# Side-chain changes in a minibinder against an M48 family metallopeptidase

The target is a bacterial M48 family metallopeptidase, possibly a single domain of it.

Target sequence: MNNFCKAAAVEAFKAYFTTKGQQRFGDRVNHFAPKVGVRITGIKIKDLGFRWASCGTSGVLNFHWACMMAPLKIIDYIVVHELCHLHQRNHSDRFWNEVDKVMPDYAERKEWLRKHGASLTL

Starting binder: QNVFLDLFQKMLRPYQEADEDEVDWFKDILEDFIKYAKKRLKEKVKENPSLKEKALKMLEEAKEAAEKVEEEIEKKLEKRKKKKKKQ

This is the structural model for those sequences.
Amino acid sequence: MNNFCKAAAVEAFKAYFTTKGQQRFGDRVNHFAPKVGVRITGIKIKDLGFRWASCGTSGVLNFHWACMMAPLKIIDYIVVHELCHLHQRNHSDRFWNEVDKVMPDYAERKEWLRKHGASLTL
Amino acid sequence: QNVFLDLFQKMLRPYQEADEDEVDWFKDILEDFIKYAKKRLKEKVKENPSLKEKALKMLEEAKEAAEKVEEEIEKKLEKRKKKKKKQ
Repeated sequence: MNNFCKAAAVEAFKAYFTTKGQQRFGDRVNHFAPKVGVRITGIKIKDLGFRWASCGTSGVLNFHWACMMAPLKIIDYIVVHELCHLHQRNHSDRFWNEVDKVMPDYAERKEWLRKHGASLTL
Repeated sequence: QNVFLDLFQKMLRPYQEADEDEVDWFKDILEDFIKYAKKRLKEKVKENPSLKEKALKMLEEAKEAAEKVEEEIEKKLEKRKKKKKKQ
């Protein structure tokens, strides 16, 4: 196995997903933000290590580049989850009620991430 | 050794129970990546024409890997459809 060739291919995928992720996550955020009832200030696609997403205090949503490998239903869950943090910063009952209003099947998608989230890597 | 086959198979791992729309989403990502890679390799060959043969080989390997992985995911979808009909 040529480790240099593999590393170069991984970096090409990271660059591709970072570039395309801006558009695709942007489209999903634009779809769900009105449904959640929030405004965002922007999105960034970056390397978040072991996290899939985060919500900054400025209202910028960050998404991990490898989330682009996830099925659309899972991408939508990650988006809704982060949008709901603009209402509730903690994972309280109120937070999950906000998610449930928009995405009643969220528990199924959350369980998918628990079981398969580690497979969102190269 | 086809390095793209290894990577595309890793991308396939989250799609073990994907429905038809999710399979289409996966295939679109692979095909779009190949277009992206082709564009980037064309730019590099323009800067250094001696890279042309290597770039063409890399693109061919990526296309071959994509065909294999797309066939694999379609077989998984077909198996799930058959199980659904029996149940």

All structures and binding changes here were computed by a model judging predicted interfaces, and none was measured.

## Binder helix 2 and its neighbors

Step 1 was Arg13→His + Phe33→Met. In the binder's helix 1, Arg13 touched target Ser119 and hydrogen-bonded to the Thr121 backbone, while Phe33 in helix 2 lay against target Ala12, Phe13 and Tyr16. The calculation was essentially indifferent, so the starting design remained the running best. His13 only grazed Ser119, and Met33 traded Ala12 for Phe17. Flexible, nonpolar methionine may be a fair substitute for the ring.

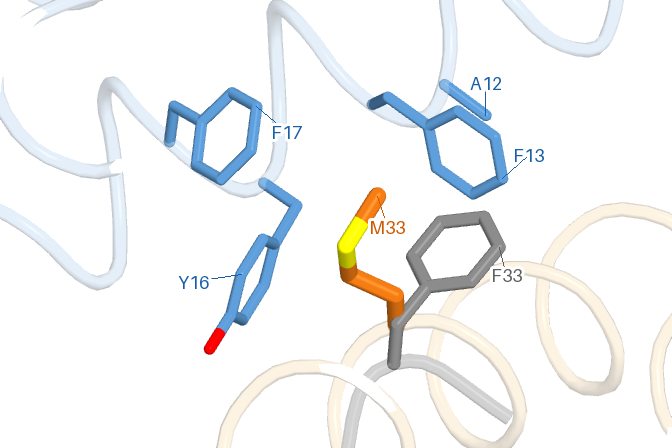
Binder Phe33→Met beside target Ala12, Phe13, Tyr16 and Phe17, with the old side chain gray, the new one orange and target residues blue. Here and below, any dashes link polar atoms that lie close in one sampled model; the text goes by what most predictions agree on, which may be fewer bonds.

Step 2, Glu47→Asp + Lys85→Ala, changed binder residues in helices 2 and 3 that had no lasting target contact. The prediction hardly moved, and neither mutation was kept. The replacements also stayed clear of the target, which probably explains it.

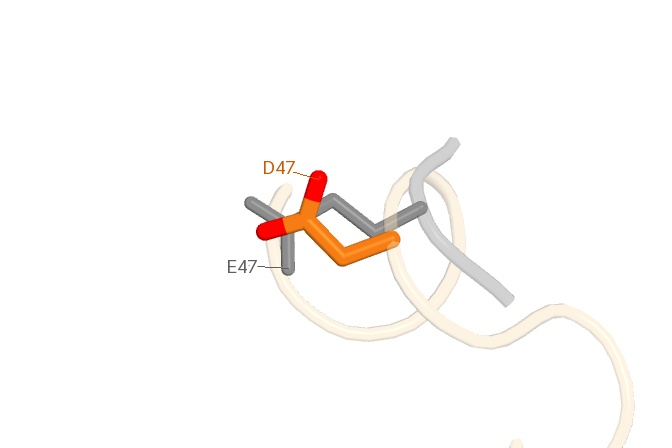
Binder Glu47→Asp, with no target residue near enough to draw.

In step 3 came Trp25→Tyr. This helix 2 tryptophan rested on target Arg24, Leu72 and Ile75 and hydrogen-bonded to the Ala70 backbone. The calculation favored the mutation, making it the running best. Tyr25 sat against target Pro71 and Leu72 and bonded to the Met68 backbone instead. A smaller ring with a polar tip seems to suit this mix of nonpolar side chains and exposed backbone.

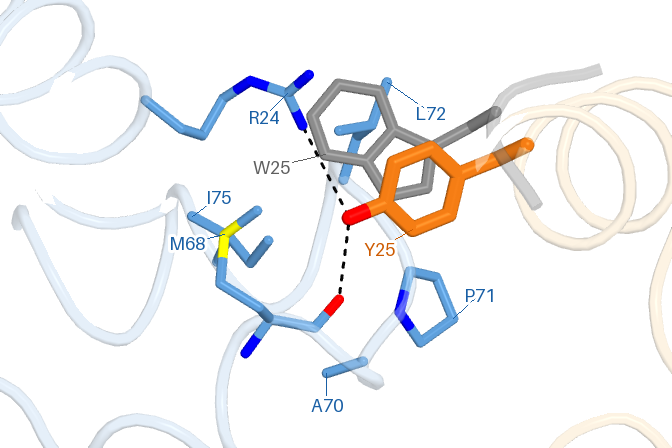
Binder Trp25→Tyr among target Arg24, Met68, Ala70, Pro71, Leu72 and Ile75.

## Helix 1 and the target's aromatic residues

Step 4 tried Pro14→Asn at the end of binder helix 1, where proline nestled against target Trp112, Ser119 and Leu120. The predicted loss was large, and the mutation was not kept. The model could no longer place the binder reliably. With these neighbors, proline's rigidity or nonpolar surface may have been needed.

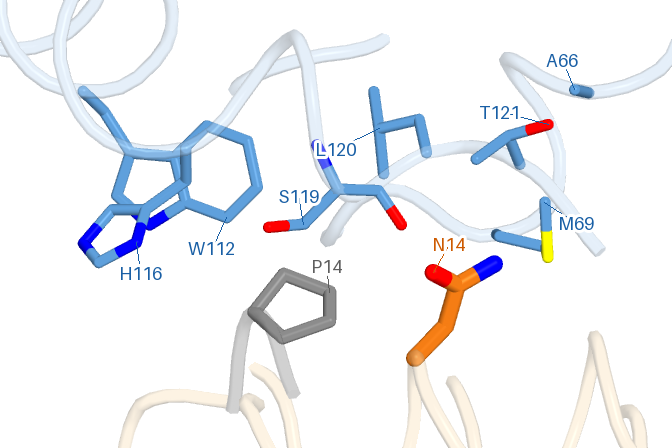
Binder Pro14→Asn laid onto the earlier pose, near target Met69, Trp112, His116, Ser119 and Leu120.

Step 5 paired Phe4→Lys + Ile29→Val. Binder Phe4 touched target Ala9, and Ile29 in helix 2 touched target Phe17. The pair was disfavored and dropped. Lys4 found no stable partner, Val29 still reached Phe17, and binder Tyr25 lost its bond to Met68. Both mutations removed nonpolar surface, so either could be responsible.

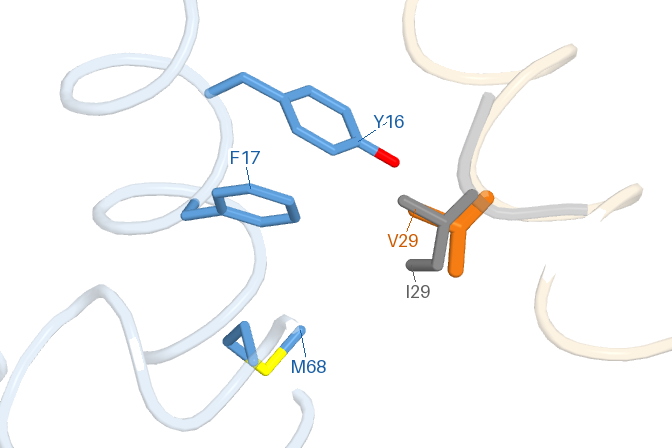
Binder Ile29→Val near target Tyr16, Phe17 and Met68.

Step 6 combined Pro14→Ser + Tyr25→Leu + Phe33→Ile. These binder residues had met the target around Trp112, around Pro71, and at Ala12, Phe13 and Tyr16, respectively. A large predicted loss ruled the set out. Ser14 retained only Trp112, Leu25 merely brushed Arg24, and Ile33 held Phe13 and Tyr16. Leucine cannot supply tyrosine's side-chain hydrogen bond, but packing thinned at every site, leaving the cause uncertain.

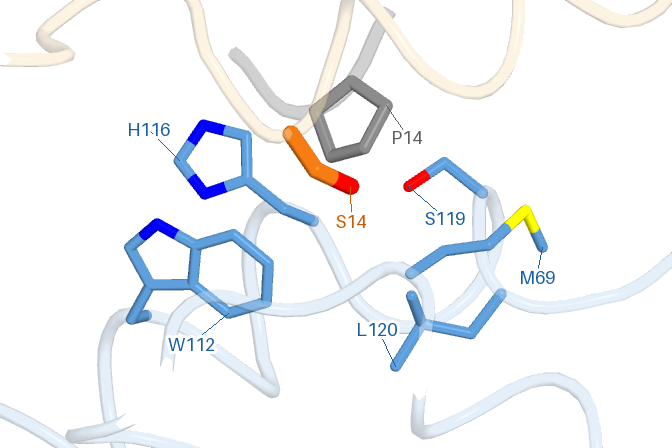
Binder Pro14→Ser near target Met69, Trp112, His116, Ser119 and Leu120.

Step 7 introduced Phe4→Met + Phe8→Leu + Met58→Glu. Binder Phe4 and Phe8 leaned on target Ala9 and Phe13, respectively, while Met58 in helix 3 had no regular contact. The calculation disfavored the combination, and it was set aside. Met4 and Leu8 both touched Phe13, and Glu58 stayed uninvolved. Aliphatic chains may cover this patch less well than rings, although the new charge could also matter.

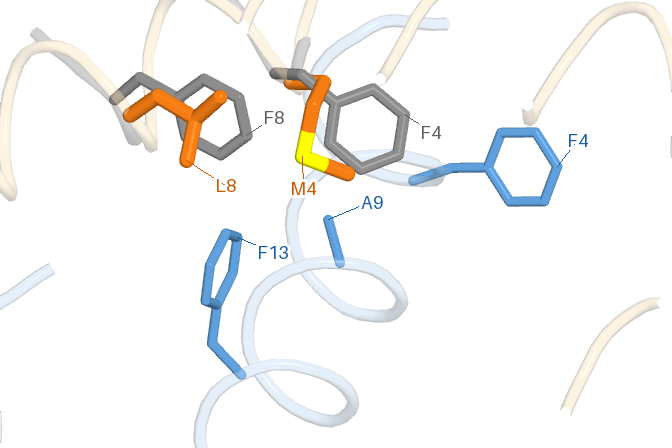
Binder Phe4→Met + Phe8→Leu with target Phe4, Ala9 and Phe13.

For step 8, the mutations were Met11→Ile + Phe33→His. Binder Met11 lay against target Phe13 and Met69, and Phe33 against Ala12, Phe13 and Tyr16. This pair was strongly disfavored and discarded. Ile11 kept the same partners and His33 gave up only Ala12, so the contacts hardly explain the size of the loss. Polar histidine in a nonpolar patch, or isoleucine's branched shape, may have fitted poorly.

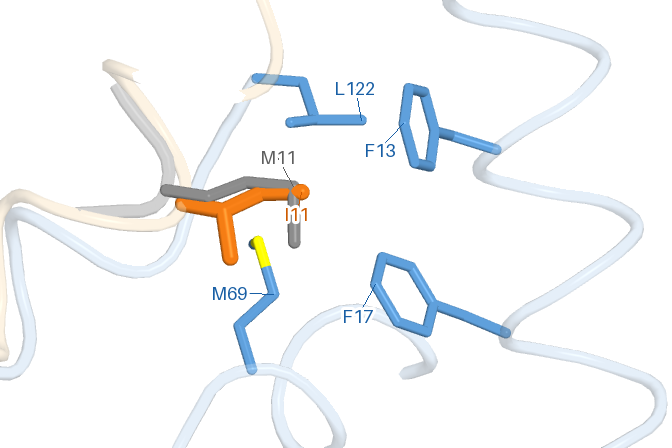
Binder Met11→Ile with target Phe13, Phe17, Met69 and Leu122.

Step 9 made Leu7→Ala + Phe33→Trp. Binder Leu7 spanned target Ala9, Val10 and Phe13, next to the patch covered by Phe33. The result was a predicted loss, and the running best stood. Ala7 reached only Phe13, Trp33 touched Phe13 and Tyr16, and binder Tyr25 let go of Met68 and Leu72. Alanine probably left a gap, and tryptophan's bulk may have shifted helix 2.

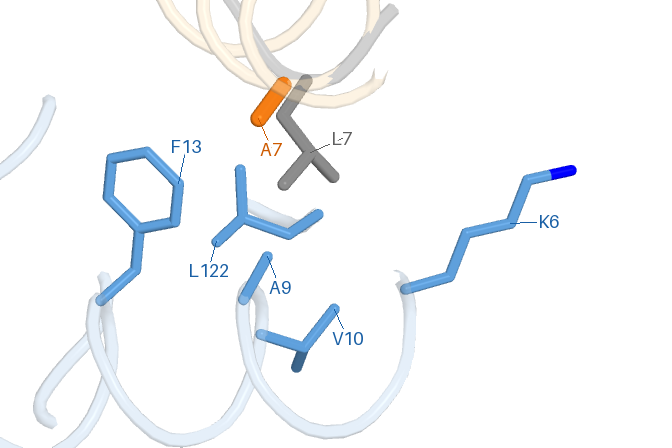
Binder Leu7→Ala with target Lys6, Ala9, Val10, Phe13 and Leu122.

## Around target Tyr16 and Pro71

Step 10 was Tyr25→Leu + Asp32→Leu + Tyr36→Met, all in binder helix 2. Tyr25 engaged target Met68, Pro71 and Leu72. Asp32 hydrogen-bonded to target Tyr16 and formed a salt bridge with Lys20, while Tyr36 covered Ala15 and Tyr16. The predicted loss was severe, and nothing was carried forward. No trustworthy binding arrangement emerged, plausibly because the helix lost its polar anchors and some aromatic packing together.

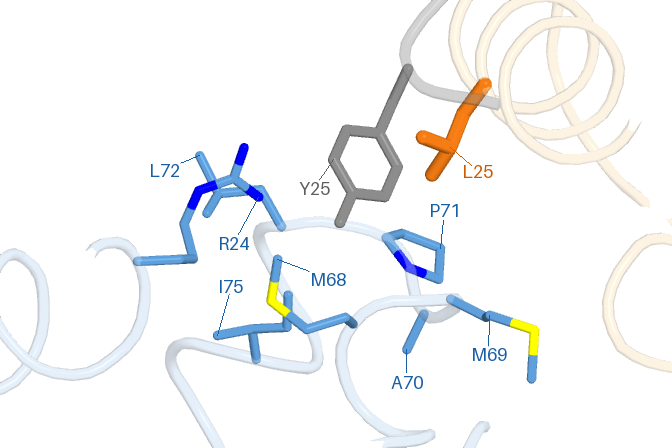
Binder Tyr25→Leu with target Arg24, Met68, Met69, Ala70, Pro71, Leu72 and Ile75.

Step 11 brought Phe8→Leu + Met11→Phe + Tyr15→Phe. Binder Phe8 and Met11 shared target Phe13, and Met11 also touched Met69. Tyr15, in the loop after helix 1, rested on target Met69 and Pro71 and hydrogen-bonded to the Met69 backbone. The calculation heavily disfavored the set, which was abandoned. Leu8 stayed on Phe13, Phe11 met Phe17 and Met69, and Phe15 kept only Pro71. The missing hydroxyl was one possible cause among several.

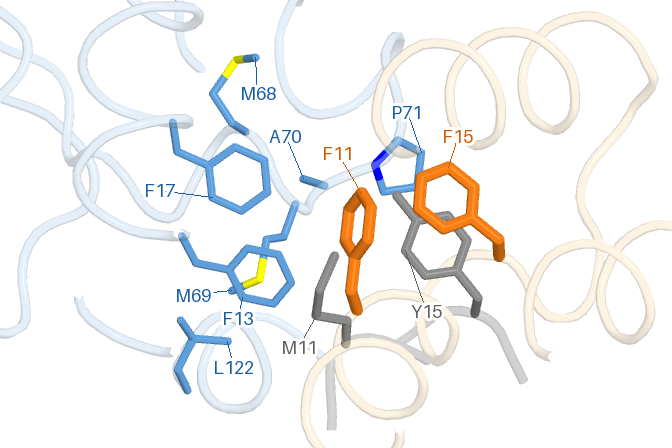
Binder Met11→Phe + Tyr15→Phe near target Phe13, Phe17, Met69 and Pro71.

In step 12, Glu22→Val + Ile29→Ala replaced binder residues that touched target Pro71 and Phe17, respectively. A large predicted loss followed, so the running best was unchanged. Val22 had no consistent contact, Ala29 only skimmed target Tyr16, and binder Tyr25 came off Pro71. Together with step 5, this suggested that position 29 needs bulk, though it was never mutated alone.

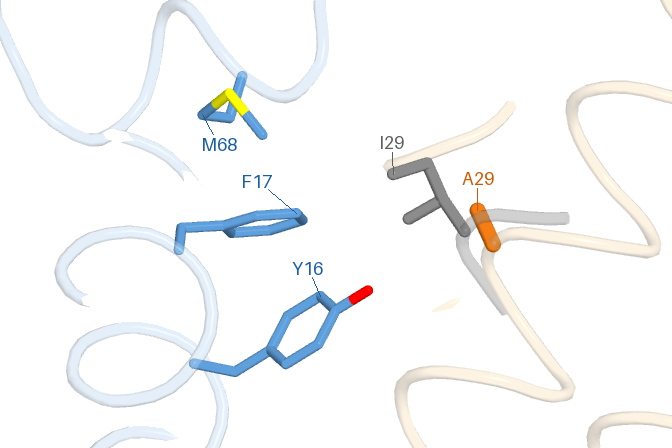
Binder Ile29→Ala near target Tyr16, Phe17 and Met68.

Step 13 isolated Tyr15→Phe, at the binder loop residue that bonded to the target's Met69 backbone and lay on Met69 and Pro71. It was disfavored and not retained. Phe15 still packed against Met69, Ala70 and Pro71, but the hydrogen bond vanished and binder Tyr25 again left Pro71. Since only the hydroxyl was removed, that group probably helps seat the loop.

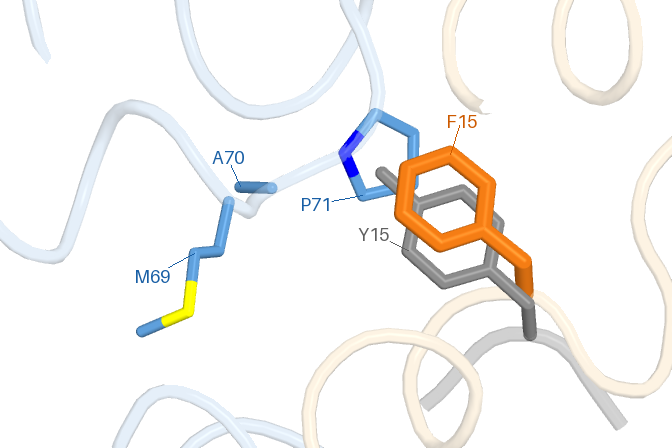
Binder Tyr15→Phe against target Met69, Ala70 and Pro71.

## The helix 1 face and the interface edges

Step 14 joined Met11→Phe + Pro14→Asn + Glu43→Lys. Binder Met11 touched target Phe13 and Met69, Pro14 touched Trp112, Ser119 and Leu120, and Glu43 in helix 2 had no persistent contact. This was a predicted gain and became the running best.

Phe11 kept methionine's partners, Asn14 lay on Trp112 and hydrogen-bonded to Ser119, and Lys43 remained off the target. Binder Arg13 also engaged Ser119, and an unfavorable approach between binder Lys10 and target Lys6 disappeared, although Tyr25 lost its Met68 bond. Asn14 alone had been strongly disfavored, so its effect depended on its companions. Perhaps the larger Phe11 positioned the helix for asparagine to bond, but a role for Lys43 cannot be excluded.

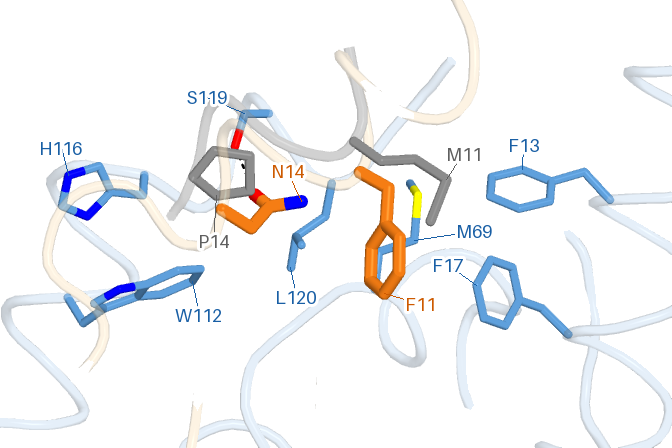
Binder Pro14→Asn + Met11→Phe among target Phe13, Phe17, Met69, Trp112 and Ser119.

Step 15 tested Glu22→Asp + Lys54→Leu. Binder Glu22 rested on target Pro71, while Lys54 in helix 3 only brushed target Met1, Phe4 and Cys5. The calculation favored the pair, and it took over as the running best. Asp22 kept Pro71 and added a hydrogen bond to the Leu72 backbone, and Leu54 settled against Phe4 and Cys5. Binder Tyr25 regained Met68 and picked up Arg24 and Ile75. Short aspartate is well suited to accepting backbone hydrogen bonds, and leucine suits a nonpolar patch, so either or both may have helped.

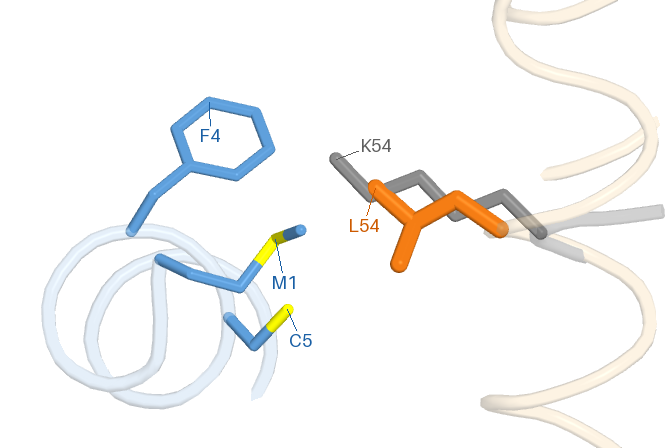
Binder Lys54→Leu beside target Met1, Phe4 and Cys5.

Step 16 was Leu7→Tyr + Tyr36→Phe. Binder Leu7 now reached target Ala9, Val10, Phe13 and Leu122, and Tyr36 covered Ala15 and Tyr16. A predicted loss meant neither was kept. Phe36 preserved its contacts, but Tyr7 held only Val10 and Phe13, and binder Phe11 and Arg13 parted from target Phe13 and Ser119, respectively. Tyrosine may have been too bulky, nudging helix 1 out of place.

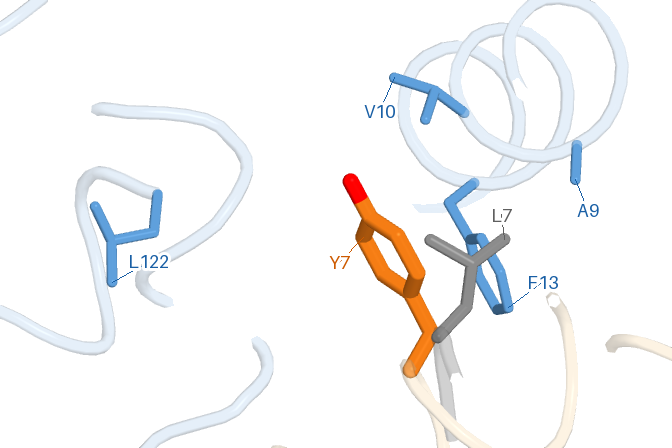
Binder Leu7→Tyr with target Ala9, Val10, Phe13 and Leu122.

Step 17 tried Arg40→Phe + Lys52→Gln. Binder Arg40 in helix 2 touched target Ala12, and Lys52 in helix 3 had no steady partner. The calculation saw little difference, so the running best stayed. Phe40 spread over target Ala8, Glu11 and Ala12, and binder Lys44 formed a salt bridge with Glu11, while Gln52 stayed free and Tyr25 lost Ile75. The added contacts at this edge apparently brought no net benefit.

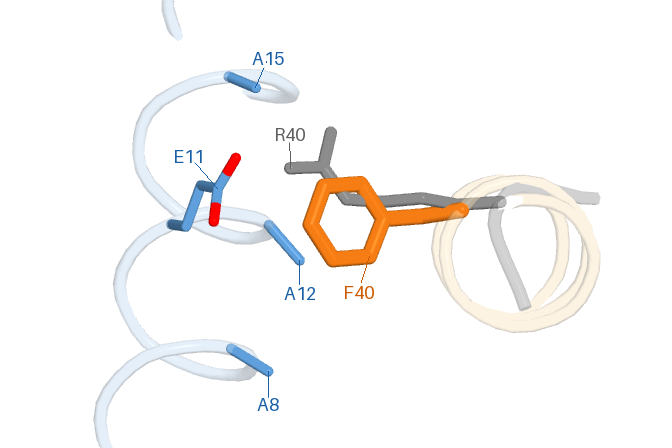
Binder Arg40→Phe near target Ala8, Glu11, Ala12 and Ala15.

## What the target wants from a binder

The best design overall came from step 15 and carried Met11→Phe + Pro14→Asn + Glu22→Asp + Trp25→Tyr + Glu43→Lys + Lys54→Leu. It had a confidently modelled interface and a large predicted gain over the start.

Final binder: QNVFLDLFQKFLRNYQEADEDDVDYFKDILEDFIKYAKKRLKKKVKENPSLKELALKMLEEAKEAAEKVEEEIEKKLEKRKKKKKKQ

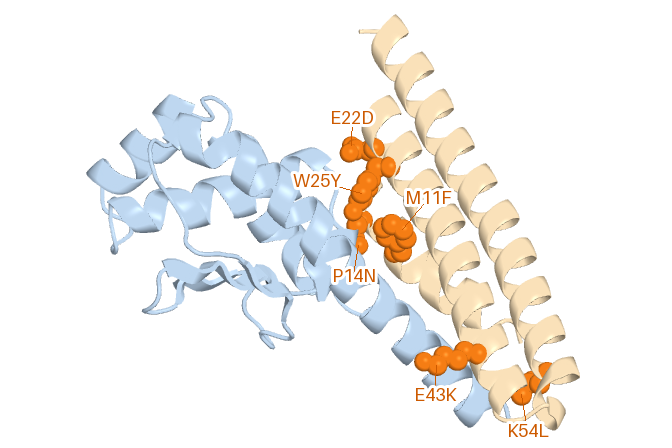
The final complex, with the target pale blue, the binder pale orange and side chains that differ from the start as orange spheres.

The predictions favored nonpolar coverage of the target's surface from Ala9 to Phe17, supplied by binder Phe4, Leu7, Phe8, Phe11, Ile29 and Phe33. Leu54 extended that coverage to target Phe4 and Cys5.

Along target Met68 to Leu72, they favored side chains that both pack and hydrogen-bond to backbone: Tyr15, Asp22 and Tyr25. The tyrosines had the clearest support, since each position was tested alone. Binder Asp32 and Tyr36 held target Tyr16, with Asp32 also pairing with Lys20. Arg13 and Asn14 engaged target Ser119, but Asn14 was favored only alongside Phe11 and Lys43.

The predictions argued against removing the Tyr15 hydroxyl. Less directly, from combined mutations, they also argued against leucine at 25, much smaller or larger residues at 7, shrinking Ile29, histidine at 33 and stripping helix 2 of its polar anchors.